Nanobody variants against a FlhE family flagellar protein

The starting design is a 123-residue nanobody that sits against strands and loops of a FlhE family flagellar protein from Hafniaceae. The structures are computer models, so every effect on binding is a prediction, not a measurement.

Target sequence: MGIPAGATIQDVVWRYQLLNPAPAGLAVQLCSPQRCFWLDSANGQSSALQGESAASPLTMTLQIPGKGVIYPPVRVVSQQVIVNYR

Starting nanobody: QVQLQESGGGLVQAGGSLRLSCAASERLSRFFLMGWFRQAPGREREFLAQIFYSNGGTYYAESVKDRTTISRDNAKNTVYLEMNNLNADDTGIYFCAAIERVSRPGSDEYKYWGQGTQVTVSS

Structure prediction before any mutation:
Amino acid sequence: MGIPAGATIQDVVWRYQLLNPAPAGLAVQLCSPQRCFWLDSANGQSSALQGESAASPLTMTLQIPGKGVIYPPVRVVSQQVIVNYR
Amino acid sequence: QVQLQESGGGLVQAGGSLRLSCAASERLSRFFLMGWFRQAPGREREFLAQIFYSNGGTYYAESVKDRTTISRDNAKNTVYLEMNNLNADDTGIYFCAAIERVSRPGSDEYKYWGQGTQVTVSS
Repeated sequence: MGIPAGATIQDVVWRYQLLNPAPAGLAVQLCSPQRCFWLDSANGQSSALQGESAASPLTMTLQIPGKGVIYPPVRVVSQQVIVNYR
Repeated sequence: QVQLQESGGGLVQAGGSLRLSCAASERLSRFFLMGWFRQAPGREREFLAQIFYSNGGTYYAESVKDRTTISRDNAKNTVYLEMNNLNADDTGIYFCAAIERVSRPGSDEYKYWGQGTQVTVSS
């Protein structure tokens, strides 16, 4: 991992693909240790994490928003998160 | 400051219908989604329905999905709840609520809440 020391997130680009059509109400949230934001679509770009350490671990979570329900067994075919930093 | 205000409550006869409105003080695009809850006397607050801003997708609690509709009018910054075939168990305070797009991990996702509107179903 060749991230310069002290680099911070400028924006995040994501893409995910599910094996089956998403169940009603399913949404995806992308989180750093300090912030989460909801993904409006299966691919996109957001500056919601701007300013956080570029080395921050990012987690993608599938759930029904506001219910606190984890929704297995949704099968993910692929997922990609690209962190643009400076 | 975001404010949500419910209206349309009151006395309804069993077998009848309700239509509630929730007016937001800001454009609905501010929120990731909005939802409706209710609380009957002596019971915990119960989720009823929610609607996503981006695509208008909806999700309903199983117990009410066959007689409940959530909808919105973006031009009026308003979300609606319709419920048919009411019975006494539907009596309670109905709340509109919204999820913001960014939050702390593990926090309560529904951040904004209205004051609630009373619905009373008479036999």

Numbering runs sequentially along each chain, without an antibody scheme. The binder's CDR3 loop forms backbone hydrogen bonds with the target strand carrying Cys36 and Trp38, while CDR1 and CDR2 cover the surface around target Ala27 and Pro65. All replacements are in the binder and are made on the current lead, initially this design.

In CDR3, Val102 rests on target Arg35, and Pro105 on target Pro33 through Cys36. Does V102G+P105R weaken or strengthen the predicted grip? It weakens it sharply, leaving no reliable pose. Adding a glycine while removing a proline may make the loop too flexible, though the two effects cannot be separated.

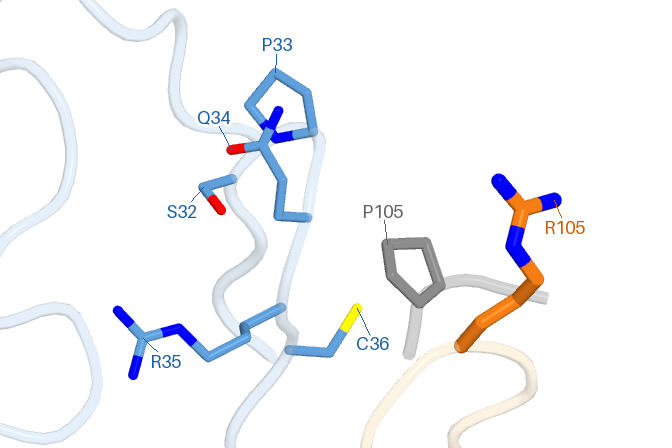
P105R, overlaid on the earlier design's pose, beside target Ser32 to Cys36, with the old side chain gray, the new one orange and target residues blue. In every panel, a dashed line is a polar contact in that particular model; the text counts only contacts that most of the models share.

Phe52 lies on target Gly25, Ala27 and Pro65, Ile99 on target Trp38 and Pro65, and Pro105 on target Pro33 through Cys36. How would you describe the impact of F52V+I99V+P105N on binding? Strongly negative, by prediction. The model finds no convincing placement, perhaps because the smaller valines leave hydrophobic surface uncovered.

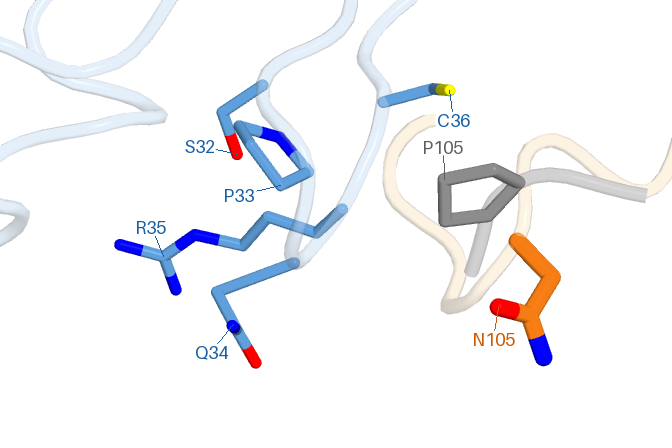
P105N beside target Ser32 to Cys36.

Phe32 touches target Ala27 and Trp38, Ser54 meets target Asp40, and Tyr110 lies against target Gly66. Is F32S+S54G+Y110G predicted to be better, worse or a tie? Far worse, with no dependable pose. Stripping away two aromatic rings probably costs too much packing.

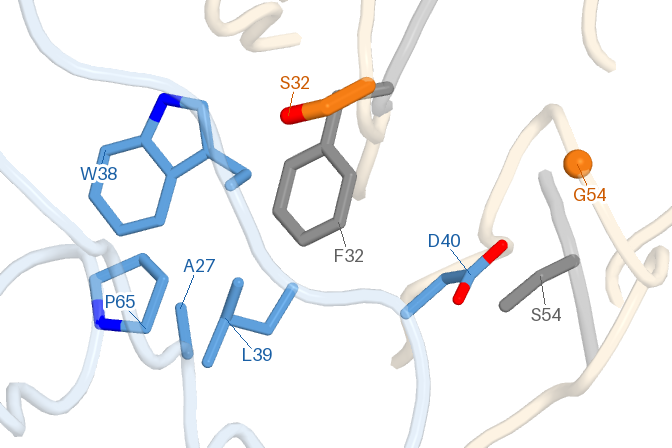
F32S+S54G near target Ala27, Trp38 and Asp40.

Besides the contacts of Phe32 and Ser54, the current lead has Arg101 bonding to the target Trp38 backbone and forming a salt bridge with target Asp40. Is binding gained or reduced with F32I+S54Y+R101K? Greatly reduced, the model predicts, and the pose is uncertain. Lysine keeps the positive charge, so losing the flat ring beside target Trp38 may be the larger problem.

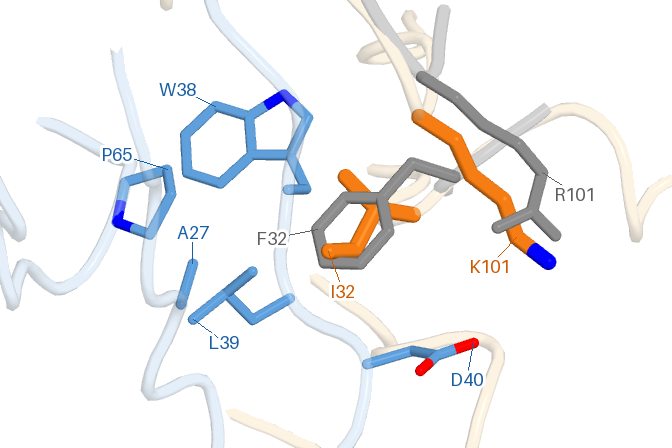
R101K+F32I near target Ala27, Trp38 and Asp40.

Ser54 touches target Asp40, Val102 touches target Arg35, and Ser103 pairs with the target Cys36 backbone. Does S54N+V102I+S103R retain, exceed or fall short of the current lead's predicted binding? It roughly retains it. Asn54 stays on target Asp40, Ile102 additionally reaches target Ala48, and Arg103 keeps the backbone bond while adding a hydrogen bond to target Gln29. However, binder Phe47 leaves target Lys67, and binder Gln50 and Phe52 lose target Pro65. Gains and losses may cancel, and the current lead stays.

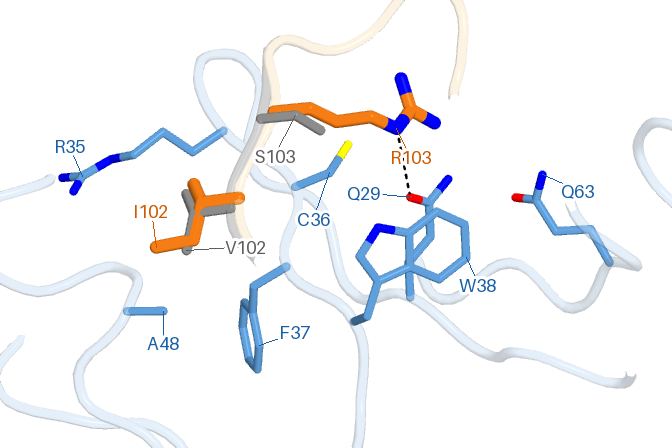
S103R+V102I near target Gln29, Arg35, Cys36 and Ala48.

Phe32 sits on target Ala27 and Trp38, and Val102 on target Arg35. Is F32L+V102I expected to give a stronger binder, a weaker binder or no change? A much weaker binder, without a settled pose. Since the previous variant tolerates Ile102, suspicion falls on Leu32, which is hydrophobic but lacks an aromatic face.

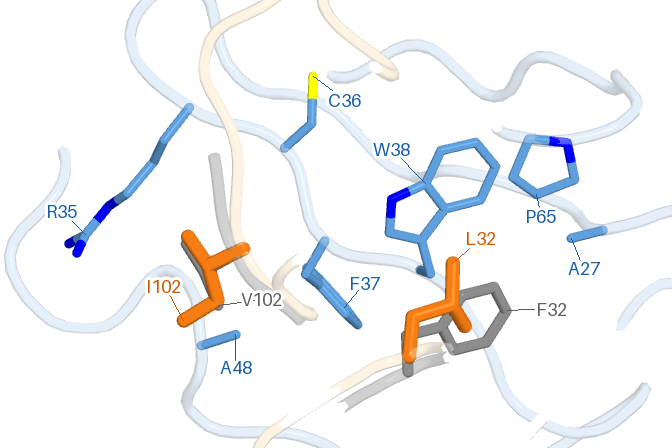
F32L+V102I near target Ala27, Arg35 and Trp38.

Tyr59 spans target Ala24, Gly25, Ile64 and Lys67, while Ile99 and Arg101 both meet target Trp38. Does Y59F+I99H+R101E weaken or strengthen the modelled grip? It weakens it greatly, and no clear pose emerges. Glutamate would put a negative charge near target Asp40, and histidine brings polarity to a hydrophobic contact; either could be responsible.

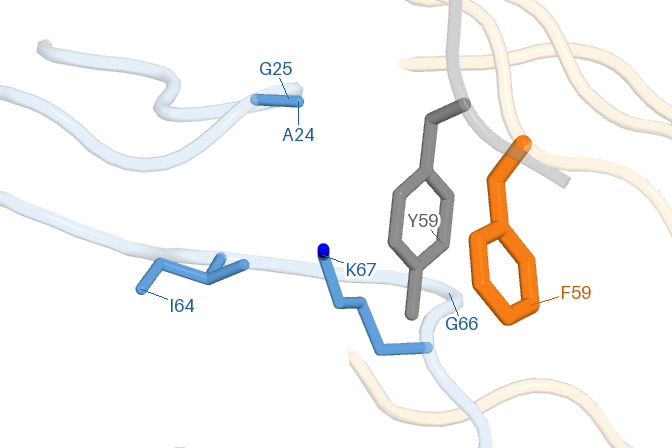
Y59F near target Ala24, Gly25, Ile64 and Lys67.

Phe32 covers target Ala27 and Trp38, Tyr59 bridges the target loops at Gly25 and Lys67, and Ser103 bonds to target Cys36. What impact is F32N+Y59Q+S103D predicted to have? A strongly negative one, most likely. The binder cannot be placed reliably, plausibly because polar amides are poor substitutes for two broad rings.

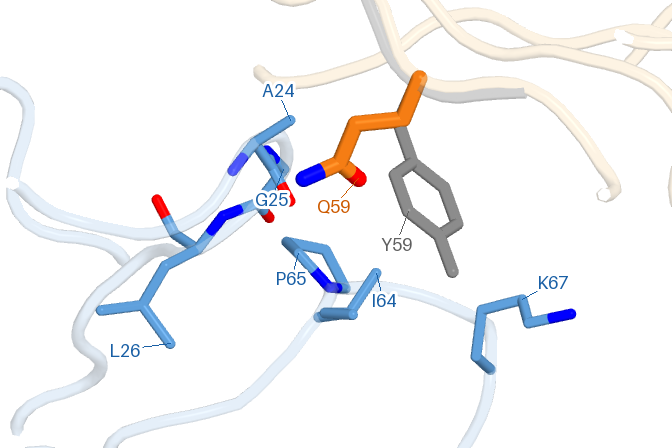
Y59Q, overlaid on the earlier design's pose, near target Ala24, Gly25, Ile64 and Lys67.

Phe52 rests on target Gly25, Ala27 and Pro65, and Ser103 holds target Cys36 through its backbone. Would you tag F52L+S103K as better, worse or a tie? Far worse, by prediction, with the pose in doubt. A long, positive arginine is tolerated at 103 in an earlier variant, making the lost Phe52 ring the likelier cause.

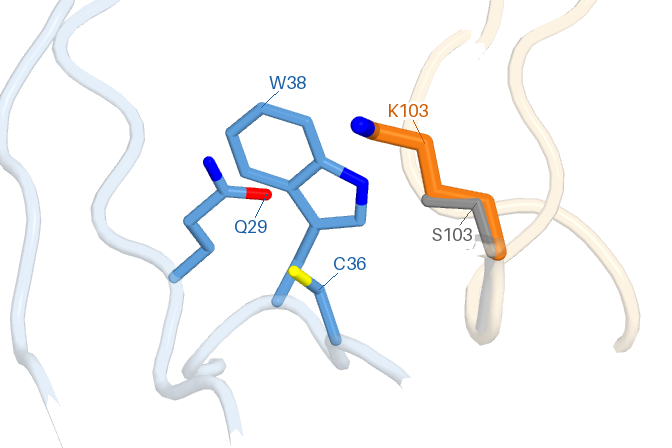
S103K near target Gln29, Cys36 and Trp38.

Tyr59 reaches from target Ala24 to Lys67, Ile99 touches target Trp38 and Pro65, and Tyr110 touches target Gly66. Is predicted binding gained or reduced with Y59P+I99L+Y110L? Heavily reduced, and no trustworthy complex appears. Proline removes a ring contact and may distort the backbone, though the leucines could also contribute.

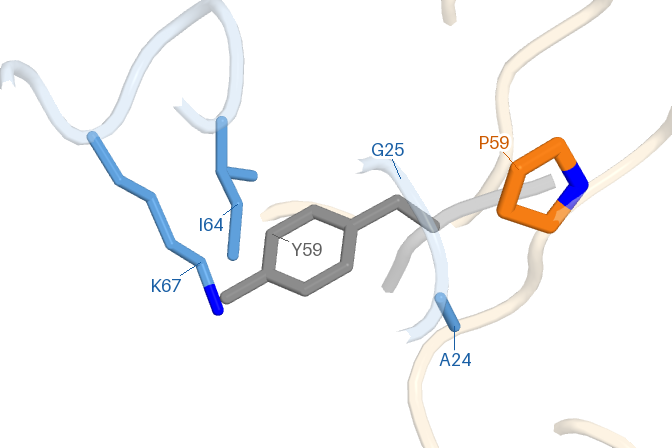
Y59P near target Ala24, Gly25, Ile64 and Lys67.

Phe52 covers target Gly25, Ala27 and Pro65, whereas Arg104 only grazes target Gln34. Does F52T+R104S retain, exceed or fall short of the current lead's computed binding? It falls far short, with no firm pose. Arg104 has little contact to lose, so the small, polar threonine is the more probable culprit.

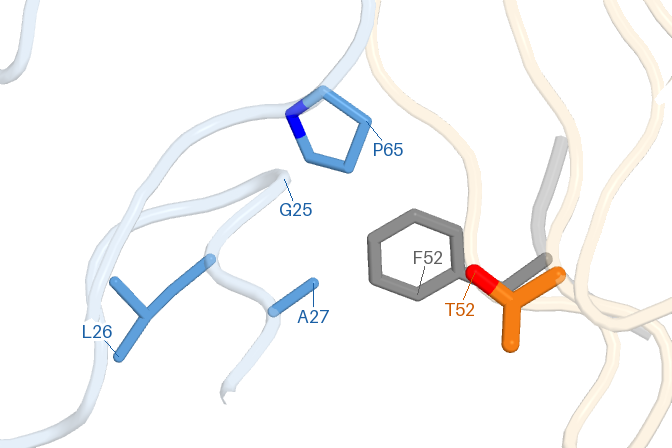
F52T near target Gly25, Ala27 and Pro65.

Leu33 leans on target Pro65, and Tyr59 on target Ala24, Gly25, Ile64 and Lys67. Where does the prediction put L33G+Y59W: stronger binder, weaker binder or no change? Much weaker binder, lacking a credible pose. Glycine may leave a gap over target Pro65, or tryptophan may be too bulky between the target loops.

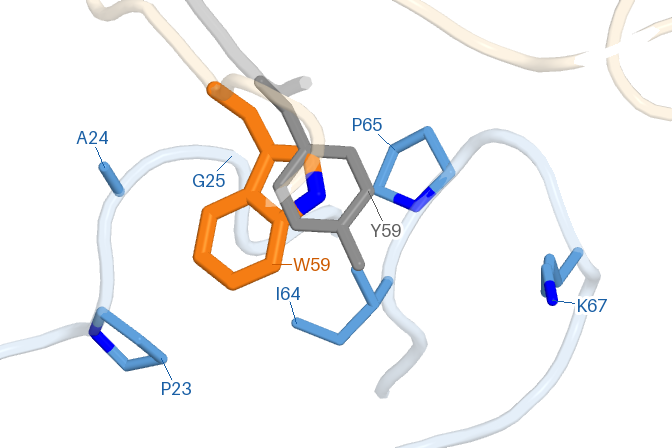
Y59W near target Ala24, Gly25, Ile64 and Lys67.

Ser54 touches target Asp40, while Arg101 forms a salt bridge with it and a backbone bond with target Trp38. Does S54F+R101Y weaken or strengthen the predicted grip? It strengthens it, and this variant becomes the current lead. Phe54 lies against target Asp40, and Tyr101 keeps the backbone bond without the salt bridge. Exposed charge pairs often contribute little, so aromatic coverage may be worth more here, though neither replacement is tested alone.

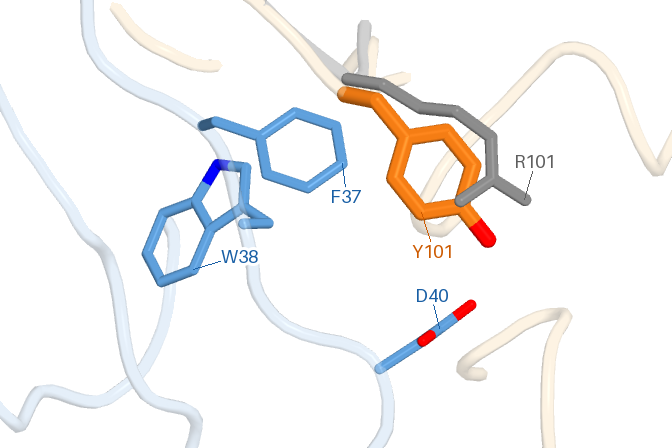
R101Y near target Phe37, Trp38 and Asp40.

Phe32 touches target Ala27 and Trp38; Glu109 lies against target Trp38 and Gly66 and hydrogen-bonds to target Gln63 and the Gly66 backbone. How would you describe the impact of F32Y+E109V? Very negative in the model, which yields no reliable pose. Valine cannot make glutamate's side-chain hydrogen bonds, and the added hydroxyl at 32 may fit poorly.

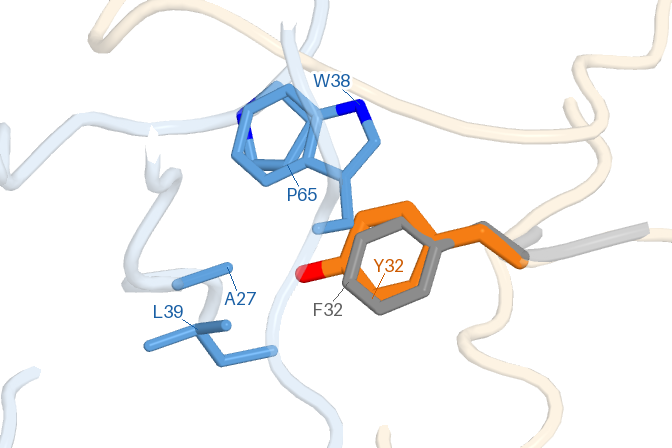
F32Y, overlaid on the earlier design's pose, near target Ala27, Trp38 and Pro65.

Phe32 and Phe52 share target Ala27, and Tyr59 now touches target Ala24, Gly25 and Ile64. Is F32W+F52P+Y59K expected to be better, worse or a tie? Far worse, with the binder's placement unresolved. Enlarging one ring and removing two others probably spoils the fit across this surface.

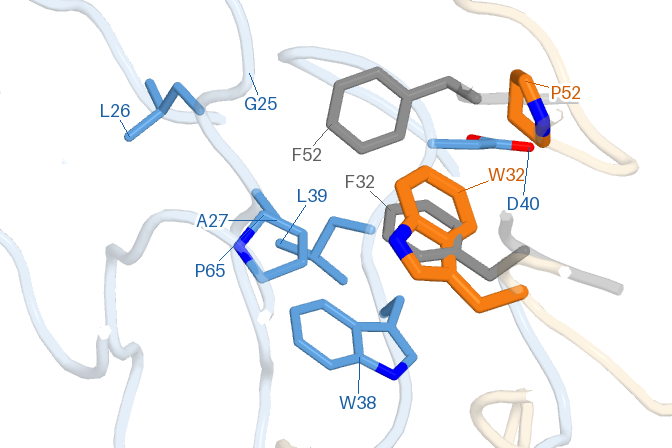
F32W+F52P near target Gly25, Ala27, Trp38 and Pro65.

Phe54 touches target Asp40, Tyr101 bonds to the target Trp38 backbone, and Pro105 rests on target Gln34, Arg35 and Cys36. Is binding gained or reduced with F54Y+Y101W+P105R? Gained, by prediction, and all three replacements carry forward into the current lead. Tyr54 stays on target Asp40, and Trp101 joins it there while keeping the backbone bond. Arg105 lies along target Cys31, Pro33, Gln34 and Cys36, hydrogen-bonds to the target Ser32 backbone, and pairs backbone to backbone with target Gln34. These additions seem to outweigh binder Ile99 losing target Pro65. P105R also appears in the much weaker first variant, which suggests that Gly102 is the trouble there or that arginine needs these surroundings.

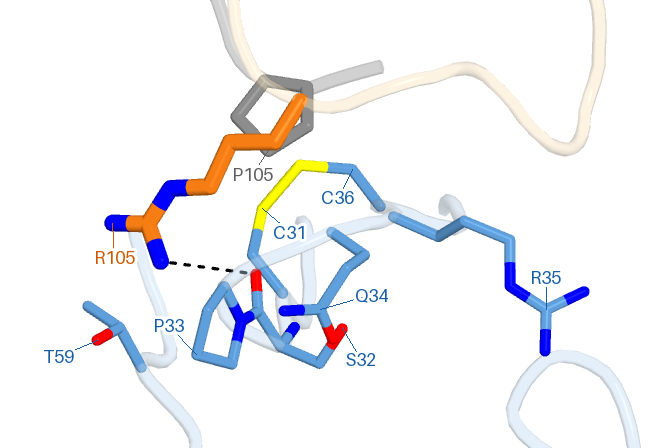
P105R beside target Cys31 to Cys36.

Tyr54 lies on target Asp40, and Ile99 on target Trp38. Does Y54R+I99Y retain, exceed or fall short of the current lead's predicted binding? It falls short. Arg54 forms a salt bridge with target Asp40, and Tyr99 touches target Trp38 and Pro65 and bonds to the target Gly66 backbone. Meanwhile, binder Asp108 takes over Glu109's hydrogen bonds to target Gln63 and Gly66. The contacts alone do not explain the decline; a shifted CDR3 or the lost ring at 54 might.

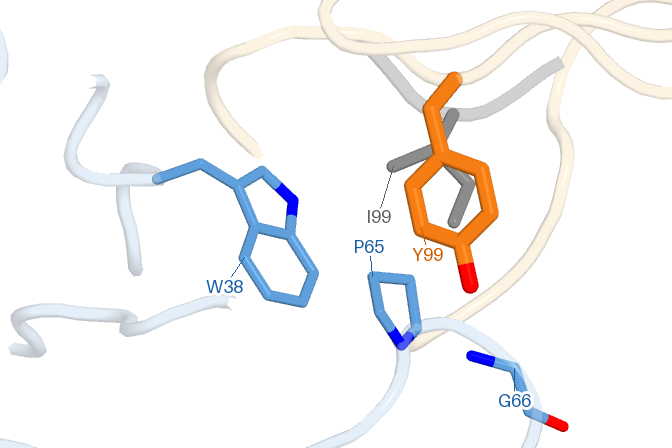
I99Y near target Trp38, Pro65 and Gly66.

Thr58 brushes target Ala24, Tyr59 covers target Ala24, Gly25, Ile64 and Lys67, and Arg104 skims target Gln34 and Arg35. Is T58N+Y59F+R104S predicted to give a stronger binder, a weaker binder or no change? Essentially no change, so the current lead stays. Asn58 makes no lasting contact, Phe59 keeps tyrosine's partners, and Ser104 remains marginal. The hydroxyl at 59 and the charge at 104 appear dispensable, which points to the accompanying replacements in the earlier variants carrying Y59F or R104S.

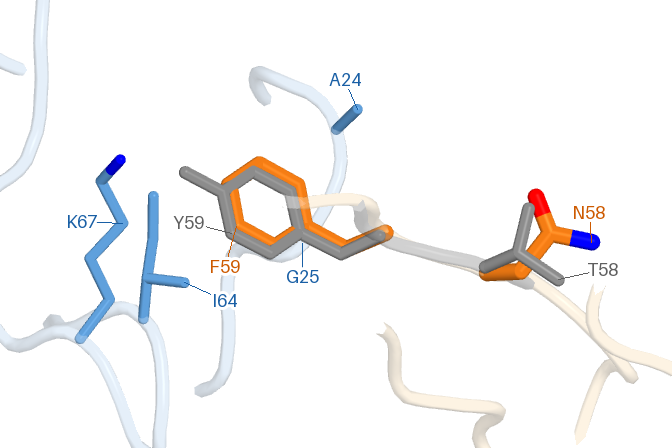
Y59F+T58N near target Ala24, Gly25, Ile64 and Lys67.

The best design overall differs from the start by S54Y+R101W+P105R. It is predicted to bind far better, and its interface is modelled with confidence.

Final nanobody: QVQLQESGGGLVQAGGSLRLSCAASERLSRFFLMGWFRQAPGREREFLAQIFYYNGGTYYAESVKDRTTISRDNAKNTVYLEMNNLNADDTGIYFCAAIEWVSRRGSDEYKYWGQGTQVTVSS

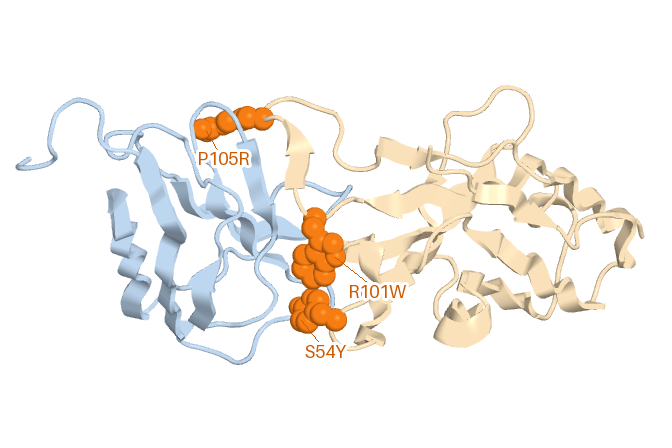
The whole final complex, with the target pale blue, the binder pale orange and side chains that differ from the start as orange spheres.

For this target, the predictions favor a CDR3 whose backbone pairs with target Trp38, Cys36 and Gln34 through binder positions 101, 103 and 105. They favor aromatic side chains at 54 and 101 near target Asp40, where a salt bridge appears unnecessary, together with arginine at 105 along the target Ser32 loop. They also favor keeping Phe32 and Phe52 over target Ala27, tyrosine or phenylalanine at 59, hydrophobic Leu33 and Ile99 against target Pro65 and Trp38 respectively, and Glu109 bonding to target Gln63 and Gly66.

Positions 58 and 104 look permissive. The modelled results argue against replacing Phe32 or Phe52, putting glycine at contact positions, or placing a negative charge at 101. Because every variant combines replacements, these single-position preferences remain inferences.